# Minibinder mutations against a single-stranded DNA-binding protein

The target is a single-stranded DNA-binding protein from the Terrabacteria group.

Target sequence: MANVAKITLVGNVGRDLETRYTPQGTLAVNFSLAVNNRRRDASGNQVESTNWYRVNAFGRVAETMVNLSERGFLAKGKQVFVEGRFEAREYQSQDGQTRTSLDVTVGDFSGFQLLGQRGDDGGSGGSGGNYGNDREQQPENRQGDEMDDVPF

Starting binder: SEYRFLRAFNRVINDYEAGEISLEAAARRQRQLAAAAERYRRAGGRPELARLMEEMAELLARYLAIGDPDDPEARRIINRAFLKMVRAPRLLQ

Folding the sequences together gives this model.
């Protein structure tokens, strides 16, 4: 009989949606999803880690995600709910090491939801203030040491 | 036909990334795709579709020139080409 592995995730989109077609001609998409975890170790220290998942979708679910991405709703940093079939897939990286991809396939629209509100029109009553000056001293913008480059 | 172009485009990328054809073989097939786009334009084909085909062929050439499918720039380039492929059926109408 069939075995089942499913997972539910809430996390933030890493790199932007990638679009492909399968050899059979089916639209396929993927994006990376960062899920942060906080726990305490045996010494009581707070430990934070990030698990990276590869989210996949096909067909009409994929089309919906492409449309959302083109409209700016599914972009890097967006918080989303994802639920689907889970697989830990081993692969060989180019440096010869065996790595594991945490793959989640969204099977229908109920397994995907944008979270949070759009914050793009927040300041209509702006204090017209506006007298701000540019203070541009920032030592360097380290956006993470290649953390924007996901493992896959 | 225009559908043959899209299928050939997709096949080059899948075969190359799977290691089933070499970079040089993929580059030859890319040149065949570029030539097909030019032939479509010369035959009086729809200008928007001819331009799409030419752009996809050029993006493929740039992708192959990087030589590493996992390079972040290569991934961005090929994703742009696939997004154009998503739009191709609308242009065939």
């Amino acid at each position: 009989m069939a075995n089942v592995a499913k997972i539910t995730l809430v996390g933030n989109v890493g790199r932007d949606l990638e679009t492909r077609y399968t050899p059979q001609g089916t639209l396929a998409v993927n994006f990376s999803l960062a899920v942060n975890n906080r726990r305490r170790d045996a010494s009581g220290n707070q430990v934070e880690s990030t698990n990276w998942y590869r989210v996949n979708a096909f067909g009409r679910v994929a089309e919906t995600m492409v449309n959302l991405s083109e409209r700016g709703f599914l972009a890097k940093g967006k918080q989303v709910f994802v639920e689907g079939r889970f697989e830990a897939r081993e692969y060989q990286s180019q440096d010869g090491q065996t790595r594991t991809s945490l793959d989640v396939t969204v099977g229908d629209f109920s397994g995907f939801q944008l979270l949070g509100q759009r914050g793009d029109d927040g300041g209509s009553g702006g204090s017209g203030g506006n007298y701000g000056n540019d203070r541009e001293q920032q030592p360097e913008n380290r956006q993470g040491d290649e953390m924007d480059d996901v493992p896959f | 036909s225009e559908y043959r172009f899209l299928r050939a485009f997709n096949r080059v990328i899948n075969d190359y990334e799977a290691g089933e054809i070499s970079l040089e073989a993929a580059a030859r097939r890319q040149r065949q795709l570029a030539a097909a786009a030019e032939r479509y334009r010369r035959a009086g084909g729809r200008p928007e579709l001819a331009r799409l085909m030419e752009e996809m062929a050029e993006l493929l050439a740039r992708y192959l020139a990087i030589g590493d499918p996992d390079d972040p720039e290569a991934r961005r380039i090929i994703n742009r080409a696939f997004l154009k492929m998503v739009r191709a059926p609308r242009l065939l109408q």

Every structure and outcome here is computed, and none has been measured.

## A8L and N14H

When A8L and N14H are introduced into the starting binder, predicted binding improves greatly. Both lie in helix 1. Where N14 only rests against target P23, H14 packs on T22 and P23 and hydrogen bonds to the Y21 backbone, plausibly because its ring offers both a flat face and polar nitrogens. Position 8 has no steady contact before or after. The pose shifts, and binder R75 loses a hydrogen bond to the backbone of target F152. Neither mutation can be credited alone, and both enter the baseline.

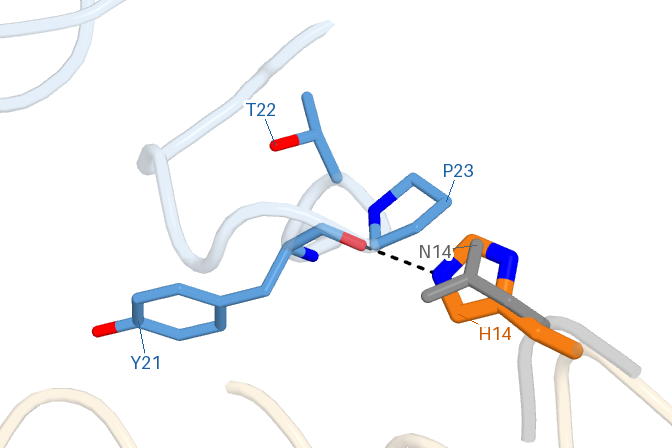
N14H beside target Y21, T22 and P23, with the old side chain gray, the new one orange and target residues blue. Each close-up shows one of several predicted models, with close polar atoms joined by dashes; the text follows the consensus of the predictions, so the two can differ.

## E55M and F82L

Compared with the baseline, E55M with F82L produces much looser predicted binding, with no reliable pose. E55, in helix 3, has no steady contact, whereas F82, in helix 4, lies against target T19, R20 and Y21. Leucine may cover that stretch less well than an aromatic ring, though E55M could also contribute.

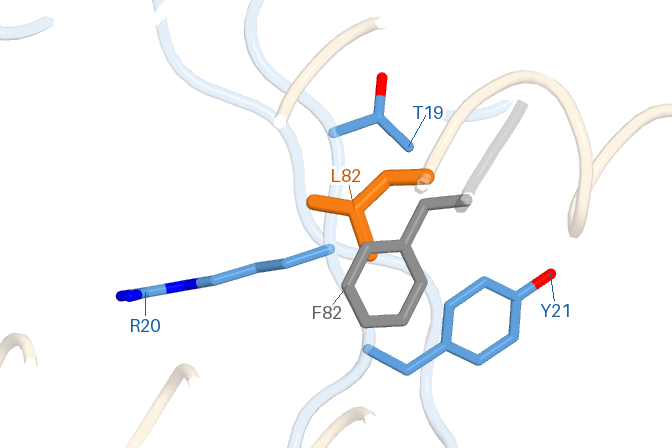
F82L with target T19, R20 and Y21.

## H14M

The H14M form of the binder is predicted to grip the target far less tightly, and it finds no convincing placement. Methionine is flexible, and its side chain cannot reproduce histidine's hydrogen bond to the backbone of target Y21. Hydrophobic bulk alone appears insufficient beside T22 and P23.

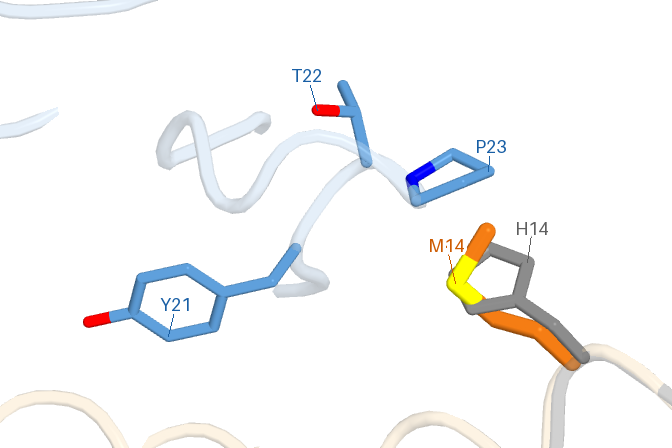
H14M with target Y21, T22 and P23.

## R75W

Should R75W be made, recognition of the target is expected to deteriorate sharply. R75, in helix 4, forms a salt bridge with target E18 and packs on R15 despite their like charges. Tryptophan removes that repulsion but also the bridge, and the complex becomes uncertain. The charge pair probably matters more.

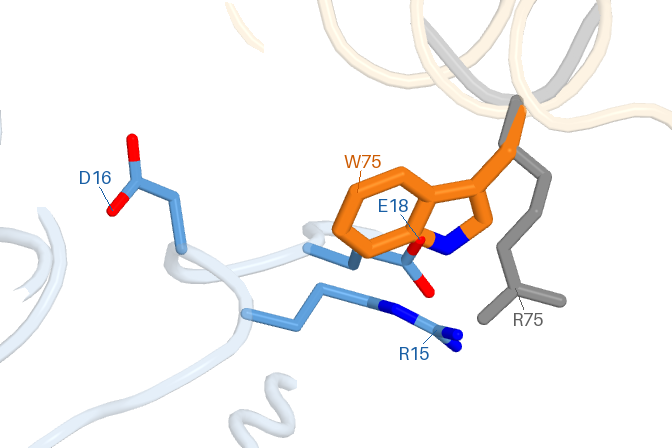
R75W with target R15, D16 and E18.

## N79D

Prediction places N79D far below the baseline, without a dependable pose. N79, in helix 4, hydrogen bonds to the backbone of target T19. Aspartate has nearly the same shape, but it lacks the amide hydrogen donor and brings negative charge near target E18. Either difference could account for the loss.

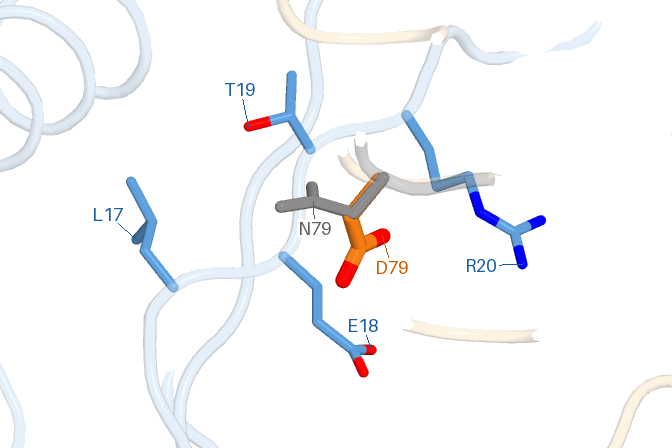
N79D with target L17, E18, T19 and R20.

## D70N

As for D70N, the binder ends up binding much worse in the prediction, and its position is unresolved. In the baseline, this loop residue only grazes target Q94. So faint a contact does not explain the size of the drop.

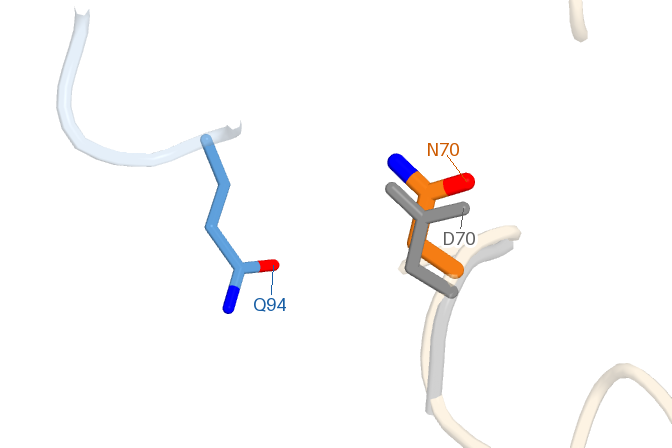
D70N with target Q94.

## H14D and I77L

When H14D and I77L enter the baseline, modelled binding declines steeply and no clear pose remains. I77, in helix 4, has no steady target contact. Aspartate at 14 gives up the ring that covers target T22 and P23 and cannot donate a hydrogen bond to the Y21 backbone. That reading agrees with H14M, although I77L is not tested separately.

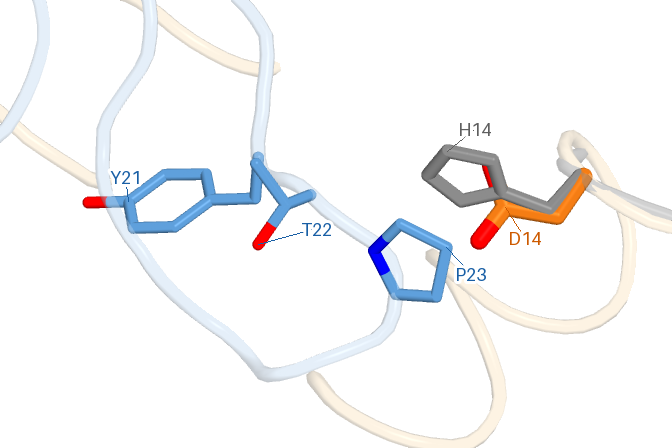
H14D with target Y21, T22 and P23.

## K84R and R87K

Together, K84R and R87K produce far looser predicted binding than the baseline, with no trustworthy complex. Both keep a positive charge on helix 4. K84 makes no lasting contact, while R87 forms a salt bridge with target E70. The shorter lysine may hold that bridge less well, but the two effects cannot be separated.

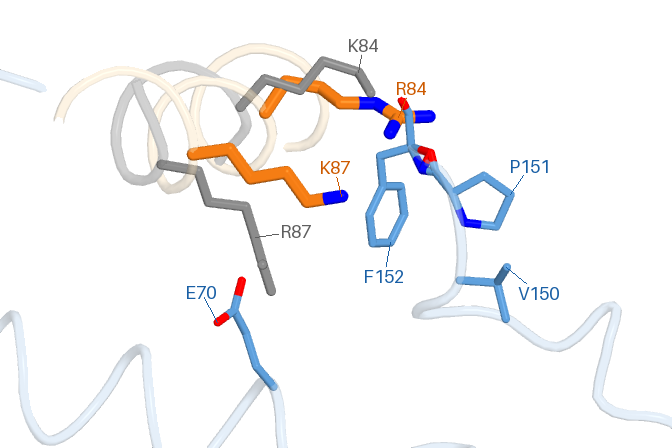
K84R and R87K with target E70, V150, P151 and F152.

## I13A and E17P

The I13A and E17P form is expected to grip the target much less tightly, and it does not dock convincingly. In helix 1, I13 brushes target R20 and E17 forms a salt bridge with it. The variant shortens the first side chain and removes the charge of the second, and proline may also distort the helix.

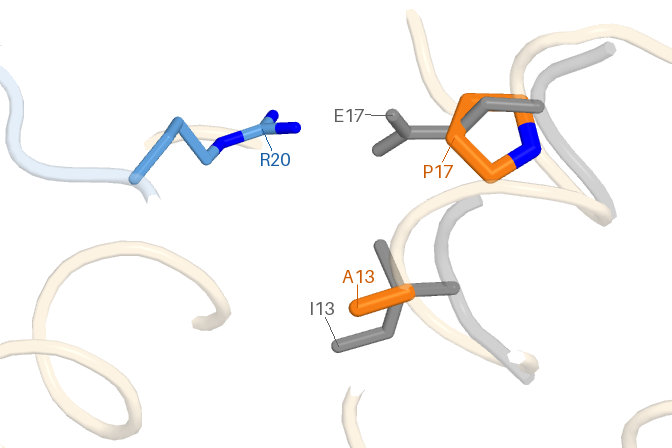
I13A and E17P with target R20.

## N79V and R87K

Should N79V and R87K be made, predicted recognition deteriorates badly, leaving the pose in doubt. Valine's side chain cannot hydrogen bond to the backbone of target T19, and lysine again replaces the arginine paired with target E70. Like N79D, this is consistent with a need for the amide, though R87K may share responsibility.

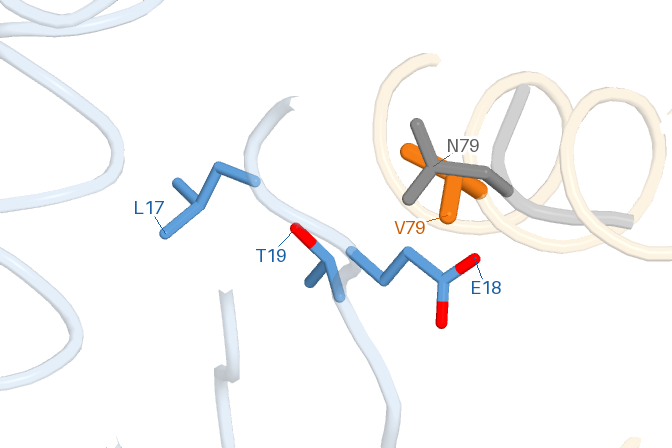
N79V with target L17, E18 and T19.

## D70E and F82Y

Prediction places D70E with F82Y above the baseline. Binder E70 only skims target Q94, as D70 does, and Y82 lies against the same T19, R20 and Y21 as F82. The loop thus keeps its acid and helix 4 its ring, now with a hydroxyl. The pose shifts, but the contacts do not reveal the source of the gain. Both mutations are carried forward.

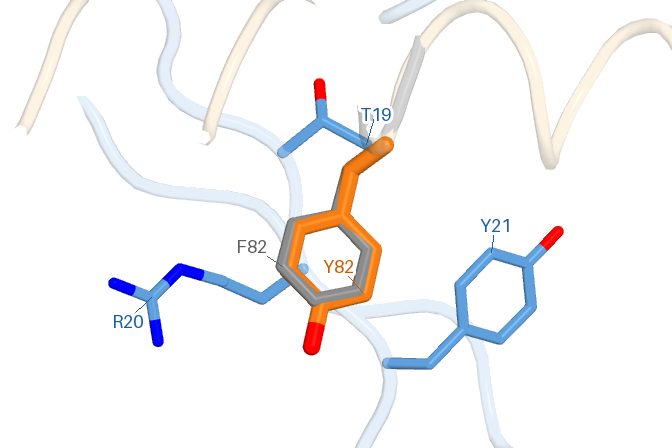
F82Y with target T19, R20 and Y21.

## S1A and E17Q

As for S1A with E17Q, the binder is predicted to bind much worse, with no settled placement. S1, at the N-terminus, makes only glancing contact with target F152. Glutamine keeps the size of E17 but cannot form its salt bridge with target R20. Lost charge is the likelier cause, although neither change at 17 is tested alone.

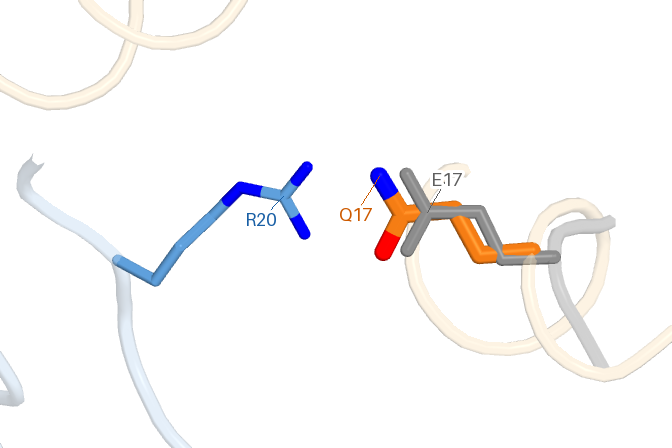
E17Q with target R20.

## P89F

When P89F is introduced, predicted binding improves greatly. P89, late in helix 4, has no steady contact, whereas F89 packs on target Y21. The added aromatic contact probably helps, and removing proline may also steady the helix.

The pose shifts as well. Binder N10 gains packing on Y21, and binder R4 forms a salt bridge with target D149 and packs on P151. Binder R87 loses its bridge to target E70, so that particular pair seems dispensable here. P89F joins the baseline.

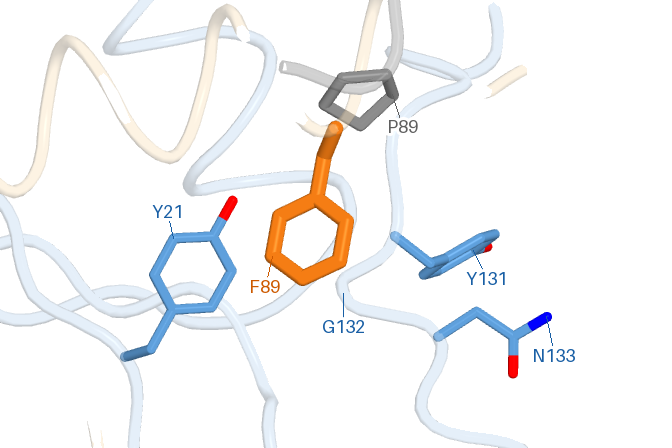
P89F with target Y21, Y131, G132 and N133.

## Q32L and E70D

Compared with the baseline, Q32L with E70D produces roughly equivalent predicted binding. Q32, in helix 2, packs on E146, M147 and V150 in the target's C-terminal tail and hydrogen bonds to the M147 backbone. L32 keeps no steady contact. As the pose shifts, binder V12, R28 and R29 also lose contacts with target M147, D145 and G144, respectively.

Meanwhile, binder D70 hydrogen bonds to target Q94, where binder E70 packs against it. This may offset the losses, or these tail contacts may contribute little. The baseline is unchanged.

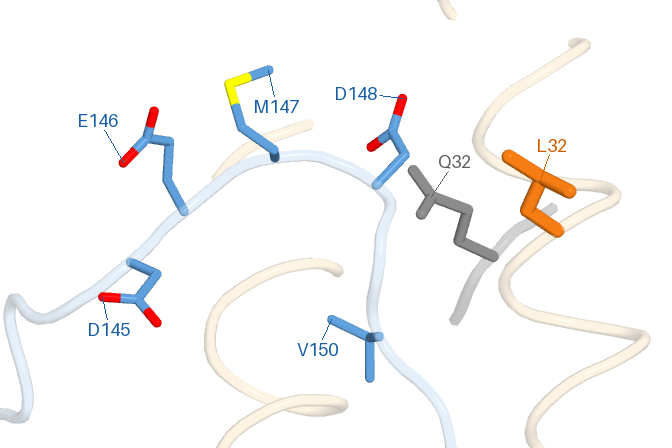
Q32L with target D145, E146, M147, D148 and V150.

## R75S and V86L

The R75S and V86L form is predicted to grip the target less tightly. On helix 4, S75 scarcely reaches target E18, so the salt bridge is gone, and L86 packs on target V66 in place of the Y21 that V86 touches. Binder R90 gains a hydrogen bond to target N67, but binder R4 loses its bridge to D149 and binder N10 its packing on Y21. Either mutation could be responsible, and neither is kept.

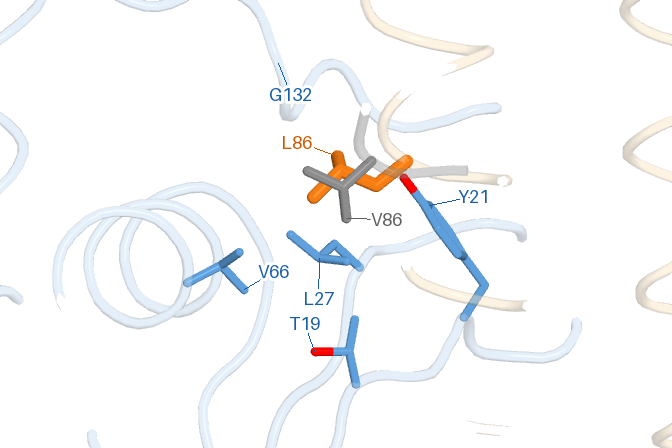
V86L with target T19, Y21, L27, V66 and G132.

## The best design

The best design carries A8L, N14H, D70E, F82Y and P89F. It is predicted to bind far better than the starting binder, and its interface is modelled with confidence.

Final sequence: SEYRFLRLFNRVIHDYEAGEISLEAAARRQRQLAAAAERYRRAGGRPELARLMEEMAELLARYLAIGDPEDPEARRIINRAYLKMVRAFRLLQ

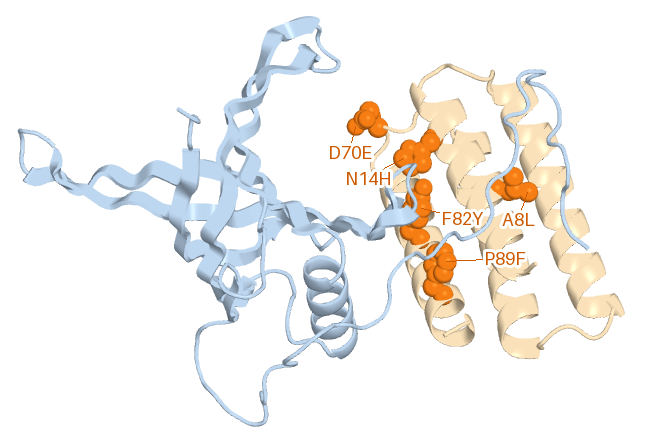
The final complex, with the target pale blue, the binder pale orange and side chains that differ from the start as orange spheres.

## What the target wants

The predictions favor a binder built around the target's E18 to P23 stretch, especially Y21. Binder N10, Y82, M85, V86 and F89 all pack on that tyrosine, with aromatic rings preferred at 82 and 89. Along the neighboring target backbone, polar partners fare best: histidine at binder position 14 and asparagine at 79.

Arginine at binder position 75 is favored opposite target E18. An acid is favored at binder position 70 and probably at 17, although E17 has no steady bridge to target R20 in the final model. Binder R90 pairs with target E70 in that model.

The target's acidic tail meets binder R4 and R28 through salt bridges, while binder L8, V12 and L33 pack on M147 and binder R39, Y40 and M53 on F152. The value of these contacts is less certain, since several tail contacts disappear in one variant at little predicted cost.

The predictions argue against methionine at binder position 14, asparagine at 70, tryptophan at 75 and aspartate at 79. On the weaker evidence of paired mutations, they also discourage aspartate at 14, proline or glutamine at 17, serine at 75, valine at 79, leucine at 82 or 86, and lysine at 87.